# Reading a minibinder interface, one substitution at a time

The target is a plasmid stabilization system protein from Planctomycetia, possibly a single domain of it: MVVDDLKSATDYYDDISVDLGNRFRSAFRDRLRDLSQRPESFGCVYGIMRVATVHRFPYVLLFENRDEFVAILGVFHAASDQSGWFERSM

The starting design is a helical minibinder of 89 residues: SLSWFQQLALAARLLSAFVNDLEKAGKKGGKKAEKEAEKEIRKLSRKFKKGMDKVVQLMYEFLDGDPKERKKKDKEIDKAVKELIKAFQ

A model of the two together, with the target as the first chain:
């Protein structure tokens, strides 16, 4: 499943419980901080595209590590079809 | 109908296309053209970084907000991403 935005992912867990939603947001915030500080510590998937897992949740952050900044491209469920990144088939 | 993540991916592709074109033109034009291309690439990268930093800051505010704040920030993120795309069209 391709998650369109952060709101969709967080709503899914909030529908289960507020506590689970809060834990997802905390884990996401922590990973967002990690990739801001150490973007190169996460593995490449295609070219300069990298993924960072959200700790204890089946979601990944897709980002690019550019020379002077990190470009955040999405949040995806880990089981979703990654072929939706049209650049992958090049 | 595009999500803000799909729009962010589009913006990143536009930046990559501009950078690739500038790099090719610089390499074909010799050392002077390479320096000019590098200068333009840094200018585009700083512009993109400014837009991305705004989106990231809004993401933090979304994550820290209550349900009403998160709904508001979702719309603000959408707007910020559309502005980023527009800057690179």
């Amino acid at each position: 499943m391709v998650v369109d935005d952060l709101k969709s992912a967080t709503d899914y867990y909030d529908d289960i419980s507020v506590d689970l939603g809060n834990r997802f947001r905390s884990a996401f915030r922590d990973r967002l901080r990690d990739l801001s500080q150490r973007p190169e510590s996460f593995g490449c998937v295609y070219g300069i595209m990298r993924v960072a897992t959200v700790h204890r949740f089946p979601y990944v952050l897709l980002f690019e590590n550019r020379d002077e900044f990190v470009a955040i491209l999405g949040v995806f469920h880990a089981a979703s079809d990654q072929s939706g990144w049209f650049e992958r088939s090049m | 109908s595009l999500s803000w993540f799909q729009q962010l991916a589009l913006a990143a592709r536009l930046l990559s296309a501009f950078v690739n074109d500038l790099e090719k033109a610089g390499k074909k034009g010799g050392k002077k053209a390479e320096k000019e291309a590098e200068k333009e690439i840094r200018k585009l990268s700083r512009k993109f970084k400014k837009g991305m930093d705004k989106v990231v800051q809004l993401m933090y505010e979304f994550l820290d907000g209550d349900p009403k704040e998160r709904k508001k920030k979702d719309k603000e993120i959408d707007k910020a991403v559309k502005e980023l795309i527009k800057a690179f069209q």

The target's site includes helical residues such as L6, K7, R25, F28, R29 and L32, a strand running from F69 to V75, and residues near both ends of the chain. The binder meets it mainly with helices 1 and 2. Every structure and binding effect described here is computed rather than measured.

Each step makes one substitution in the current lead, which is initially the starting design.

## 1. L to A at position 15

In helix 1, binder L15 rests against target R66. What happens when it is trimmed to alanine?

Prediction: The variant ranks about the same, and the current lead stays. A15 touches target F69, while binder L8 and A9 pick up contacts and F5 and K49 give some up. These shifts may offset one another.

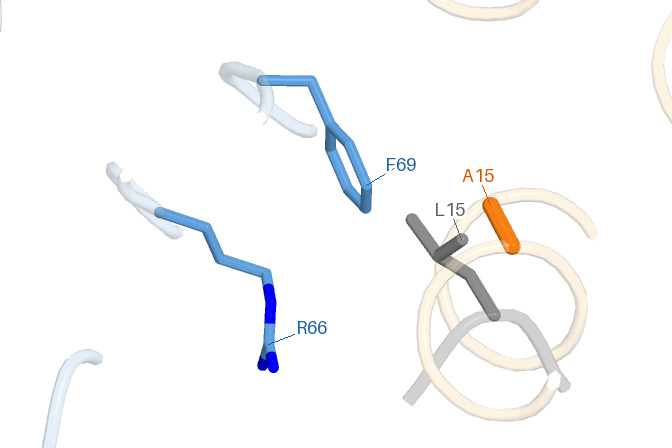
L to A at position 15, with the old side chain gray, the new one orange, and target R66 and F69 blue. The close-ups each come from a single predicted structure, whose polar contacts are dashed; the text follows the consensus of the predictions, so the two can differ.

## 2. M to F at position 52

Binder M52, in helix 2, lies against A71 and I72 of the target strand. How does phenylalanine compare?

Prediction: It ranks worse, so M52 stays. The calculation cannot place this variant reliably. A rigid ring may fit against the strand less easily than flexible methionine does.

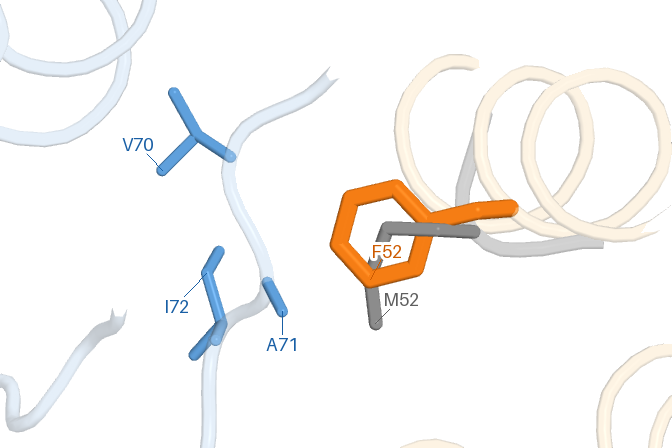
M to F at position 52, beside target V70, A71 and I72.

## 3. K to W at position 49

Binder K49, also in helix 2, leans on target F69. What does tryptophan do beside this aromatic neighbor?

Prediction: The substitution is strongly disfavored and is dropped. No dependable model of the complex emerges. Possibly the slender lysine chain can lie along the target's ring where a broad indole cannot.

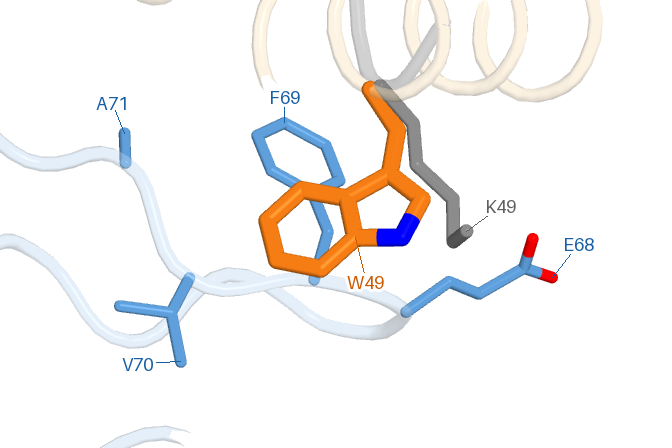
K to W at position 49, overlaid on the earlier design's pose, with target E68, F69, V70 and A71.

## 4. F to Q at position 18

Binder F18, in helix 1, has no consistent contact with the target. Does a polar glutamine here matter?

Prediction: The variant is predicted to bind better and becomes the current lead. Q18 has no regular target partner either, but binder A9 now meets target R88, binder L15 meets target F69, and binder F5 leaves target L73. The effect may be indirect; the contacts do not clearly explain it.

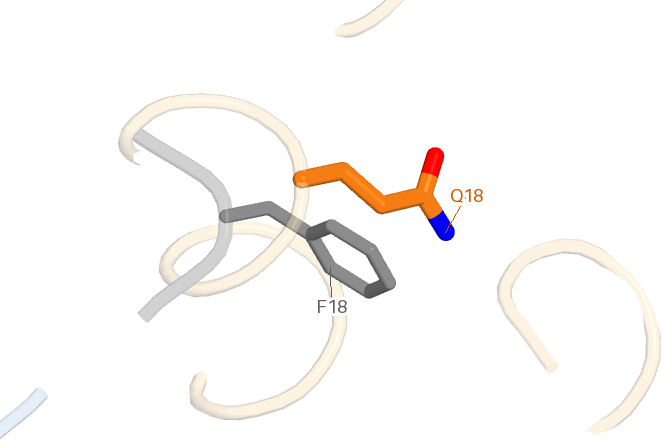
F to Q at position 18, with no target residue near enough to draw.

## 5. F to W at position 62

In helix 2, binder F62 sits against target L6 and K7. How does a larger aromatic fare?

Prediction: The calculation favors it, and W62 is carried forward. It keeps those partners and reaches target T10, suggesting that the wider ring covers this helix more fully. Among other shifts, binder D74 forms a salt bridge with target K7, while binder S3 loses its hydrogen bond to the backbone of target D4.

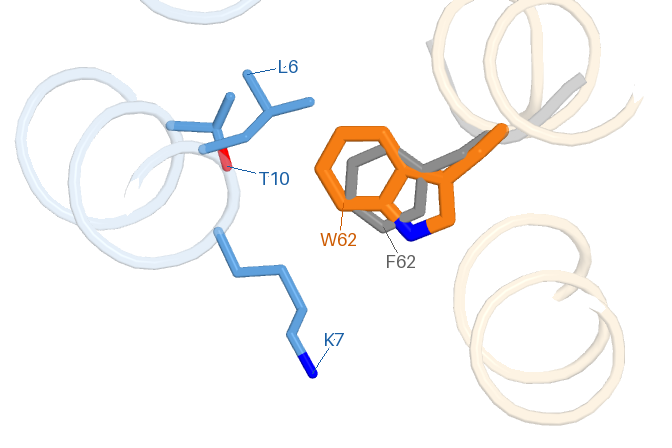
F to W at position 62, with target L6, K7 and T10.

## 6. S to N at position 3

Binder S3, in the loop before helix 1, now only grazes target D4 and R88. What follows from putting asparagine there?

Prediction: This design ranks better and takes over as the current lead. N3 rests on target D5, and binder A12 gains contact with target M90. The slightly longer polar side chain probably reaches the acidic loop more easily.

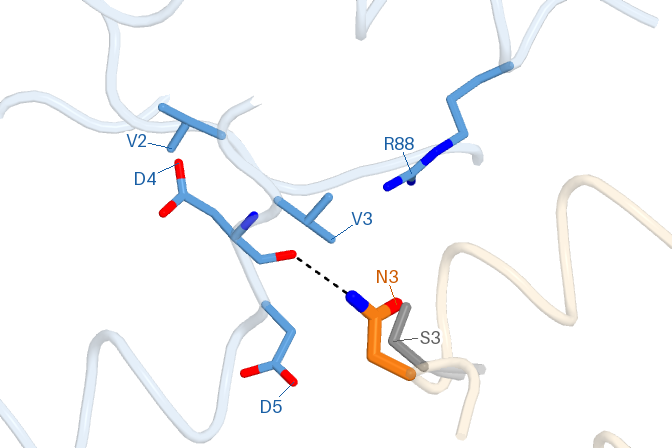
S to N at position 3, near target D4, D5 and R88.

## 7. A to I at position 12

Binder A12, in helix 1, touches target M90. What is the effect of a bigger hydrophobic group, isoleucine?

Prediction: Binding is predicted to be far worse, and A12 is retained. The variant's placement is uncertain. One plausible reason is that a branched side chain needs more room than this part of the interface offers.

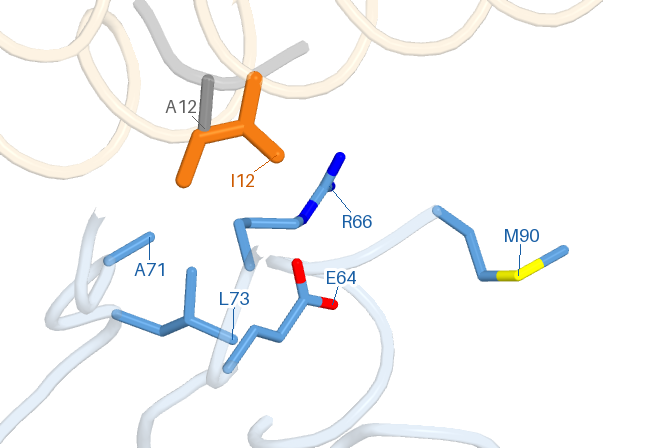
A to I at position 12, among target R66, A71, L73 and M90.

## 8. Q to Y at position 6

From helix 1, binder Q6 makes only glancing contact with target V3 and R88. How does tyrosine rank?

Prediction: It ranks far worse, leaving the current lead unchanged. With no trustworthy bound structure, and little contact to lose, the cause is unclear. The ring might crowd the space near the target's chain ends.

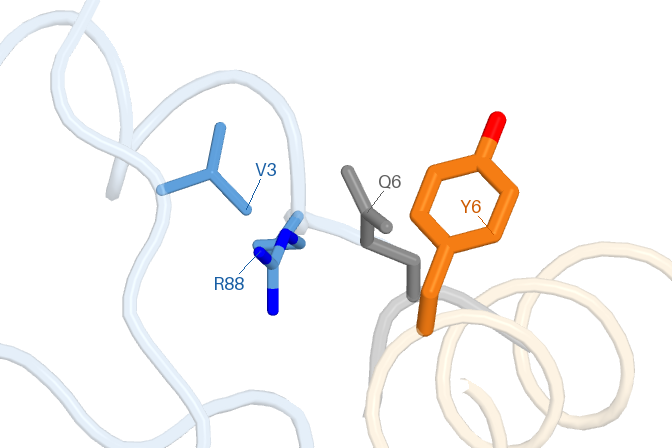
Q to Y at position 6, overlaid on the earlier design's pose, with target V3 and R88.

## 9. R to Y at position 13

Binder R13, in helix 1, hydrogen bonds to the backbone of target E87 and lies against target M90. What happens with tyrosine in its place?

Prediction: The calculation strongly disfavors the variant, so R13 stays. No clear binding arrangement is found. Tyrosine probably cannot reproduce the flexible reach that lets arginine donate a hydrogen bond to this backbone.

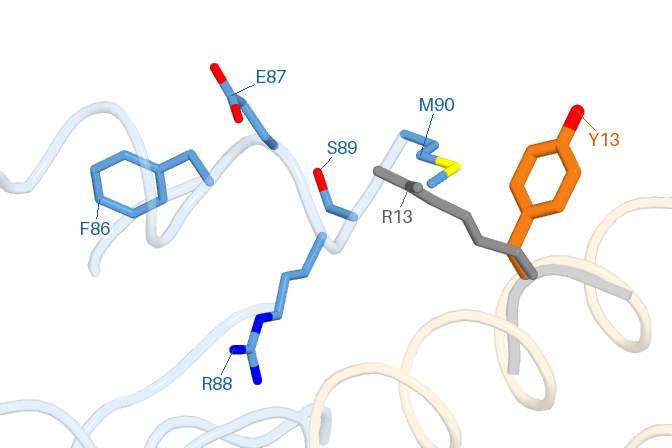
R to Y at position 13, alongside target F86 through M90.

## 10. W to Q at position 4

Early in helix 1, binder W4 lies on target K7. How does the design respond to glutamine?

Prediction: It is predicted to bind far worse, and W4 is kept. Q4 finds no lasting partner. Binder N3 gains a hydrogen bond to target D5, but binder S16, V56 and L63 lose contact with target M90, L32 and L6, respectively. The indole's broad face against the lysine chain may help seat the whole binder.

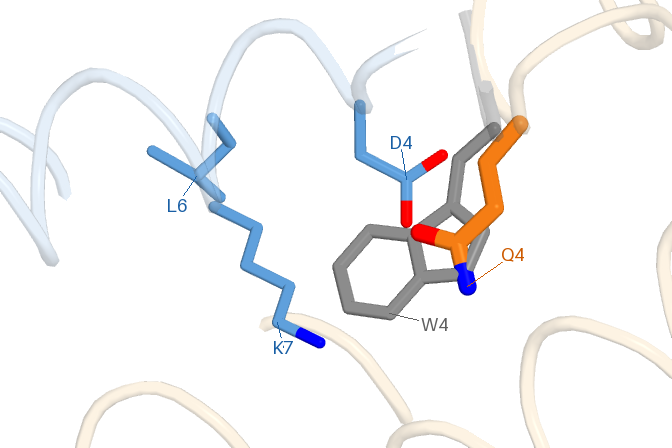
W to Q at position 4, near target D4, L6 and K7.

## 11. S to W at position 16

Binder S16, farther along helix 1, contacts target M90. What does the much larger tryptophan do here?

Prediction: The variant ranks worse and is set aside. W16 rests on target R66 instead, and binder A12 also loses target M90. The added bulk seems to disturb the fit around the target's last residue.

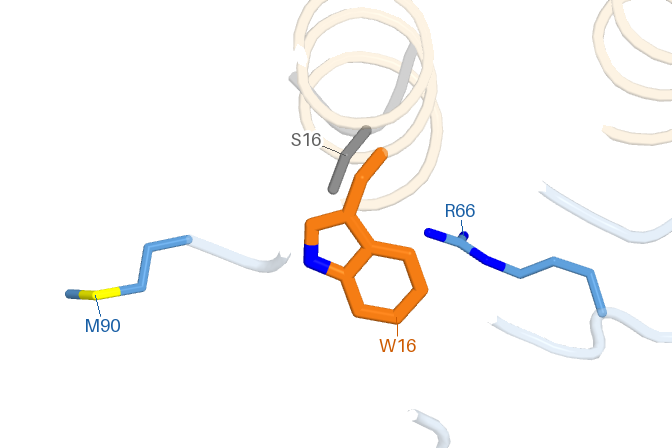
S to W at position 16, with target R66 and M90.

## 12. S to V at position 45

In helix 2, binder S45 meets target E68 and F69. How does nonpolar valine compare?

Prediction: Valine is disfavored, so S45 remains. V45 has the same neighbors, but binder F48 loses target A71, and binder M52 loses target A71 and I72. The branched side chain may nudge helix 2 away from the strand.

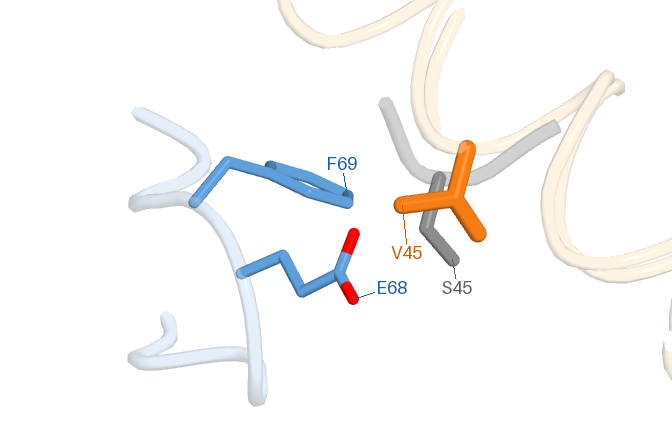
S to V at position 45, beside target E68 and F69.

## 13. Y to Q at position 60

Binder Y60, in helix 2, spreads across R29, L32 and R33 of a target helix. What comes of exchanging it for glutamine?

Prediction: The ranking is essentially unchanged, and the current lead keeps Y60. Q60 touches only target L32, while binder F5 gains target F28 and binder R13 loses target M90. The ring's contact with the arginines apparently adds little, or is compensated elsewhere.

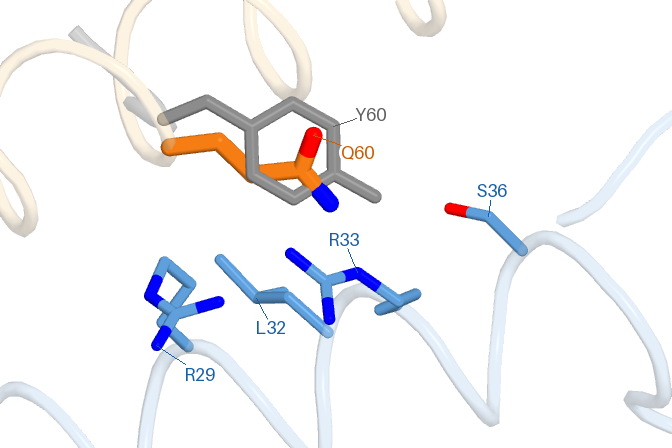
Y to Q at position 60, facing target R29, L32, R33 and S36.

## 14. L to Q at position 63

Binder L63, in helix 2, nestles among target L6, R25, F28 and R29. How does glutamine, polar but similar in size, fare?

Prediction: It ranks far worse and is not adopted. The complex cannot be modelled with confidence. The target's leucine, phenylalanine and arginine stems likely form a greasy pocket, where an amide would shed water for little return.

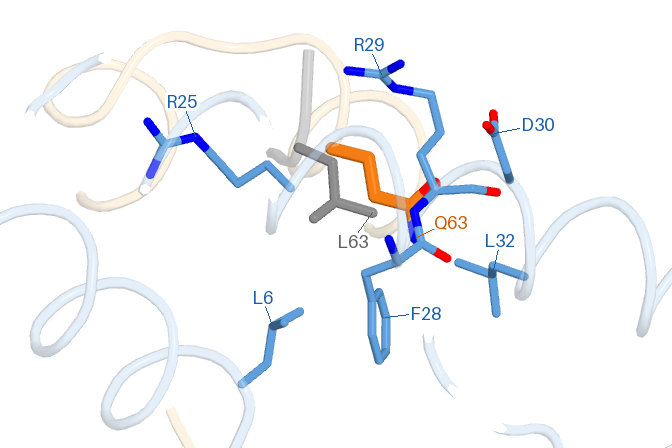
L to Q at position 63, overlaid on the earlier design's pose, with target L6, R25, F28 and R29.

## 15. W to F at position 62

Binder W62 covers target L6, K7 and T10. With N3 now in the binder, what does a return to phenylalanine do?

Prediction: Expected binding is far worse, so W62 stays. F62 misses target T10, and binder W4, A12 and S45 lose target K7, M90 and F69, respectively, although some other contacts form. Together with step 5, this suggests that the larger ring both covers more of the helix and helps position the binder.

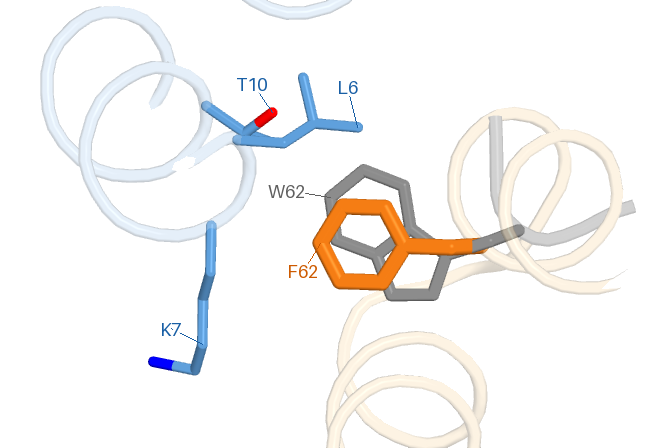
W to F at position 62, with target L6, K7 and T10.

## 16. M to Q at position 52

Binder M52 still sits against target A71 and I72. What happens when glutamine brings an amide to this spot?

Prediction: The substitution is favored, and the variant becomes the current lead. Q52 hydrogen bonds to the backbone of target V70 and I72 while still resting on the latter. Binder F5 gains target F28 and binder L8 gains target I72, though binder F48 leaves target A71. An amide can both donate and accept hydrogen bonds, which probably suits the strand's available backbone groups.

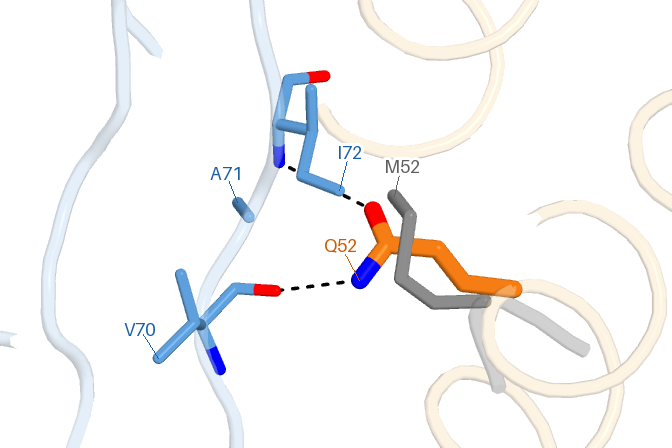
M to Q at position 52, beside target V70, A71 and I72.

## 17. Q to W at position 52

Binder Q52 bonds to the target backbone at V70 and I72. How does tryptophan, with its ring NH, compare?

Prediction: It is predicted to bind worse, and Q52 is retained. W52 touches target F69, A71 and I72 and keeps the bond to target V70, but not the bond to I72. Indole can donate but lacks glutamine's accepting oxygen. Its bulk may also explain why binder L8, S45 and V56 lose contacts.

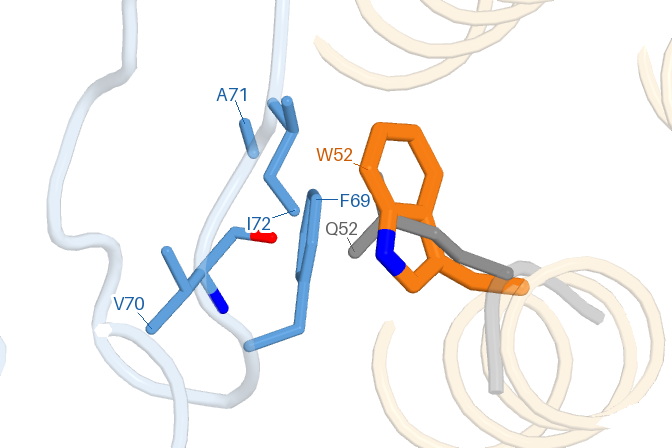
Q to W at position 52, along target F69 through I72.

## 18. L to G at position 63

Binder L63 occupies the space between target L6, R25, F28 and R29. What if glycine removes the side chain altogether?

Prediction: The variant ranks far worse and is discarded. G63 merely brushes target R25 and R29, binder W62 trades target K7 for R25, and binder D74 loses its salt bridge. As with glutamine, the likely cost is lost hydrophobic filling, and glycine may also loosen the helix.

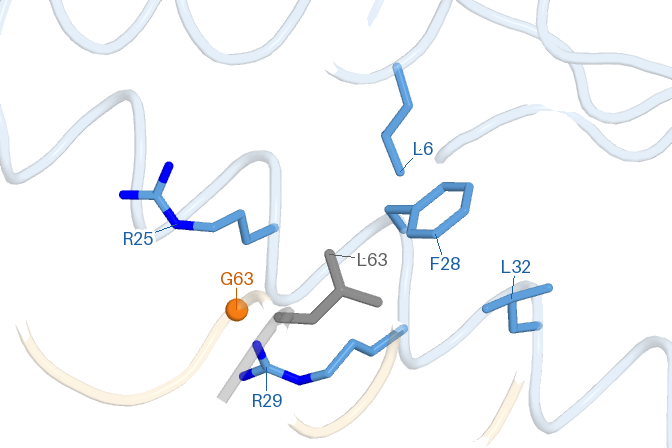
L to G at position 63, among target L6, R25, F28, R29 and L32.

## 19. F to H at position 5

Binder F5, in helix 1, contacts target L6, F28, I72, G74 and V75. How does another aromatic residue, histidine, perform?

Prediction: Histidine is strongly disfavored, and F5 stays. H5 touches only target D5 and L6, and binder A12 and S16 lose target M90. A smaller, more polar ring appears poorly suited to the nonpolar surface between the target's helices and strand.

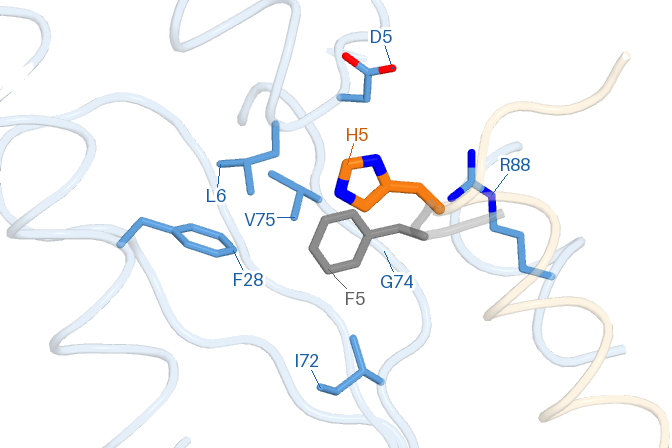
F to H at position 5, with target D5, L6, F28, I72, G74 and V75.

## The resulting design

The best design overall comes from step 16 and ranks far better than the start. It carries S to N at position 3, F to Q at position 18, M to Q at position 52 and F to W at position 62.

Its sequence is: SLNWFQQLALAARLLSAQVNDLEKAGKKGGKKAEKEAEKEIRKLSRKFKKGQDKVVQLMYEWLDGDPKERKKKDKEIDKAVKELIKAFQ

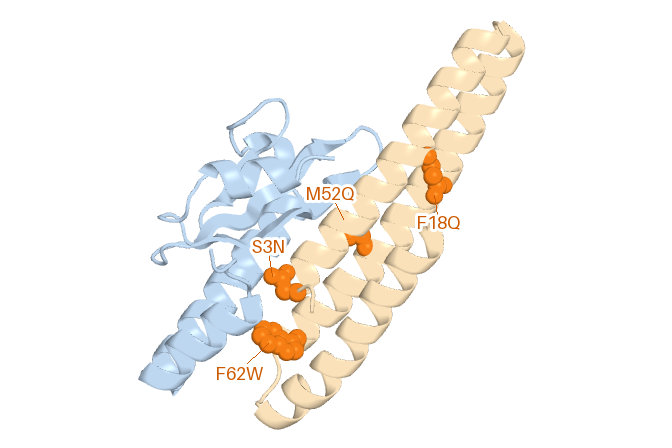
The final complex, with the target pale blue, the binder pale orange, and side chains that differ from the start as orange spheres.

## What this target wants from a binder

The predictions favor a hydrophobic center built on binder F5 and L63, both of which meet target L6 and F28. Beside it, they favor tryptophans at binder positions 4 and 62 against target K7, with the latter extending to target T10. Smaller or more polar replacements rank far worse at all these positions.

Where the target offers backbone groups, the calculation prefers flexible polar partners: binder Q52 for target V70 and I72, and binder R13 for target E87. It also favors asparagine at binder position 3 and, for less obvious reasons, glutamine at 18. Binder positions 15 and 60 tolerate the smaller residues tried.

Elsewhere, the predictions argue against added bulk. They favor keeping binder positions 12, 16 and 45 small, and avoiding the aromatic rings tried at positions 6, 13, 49 and 52.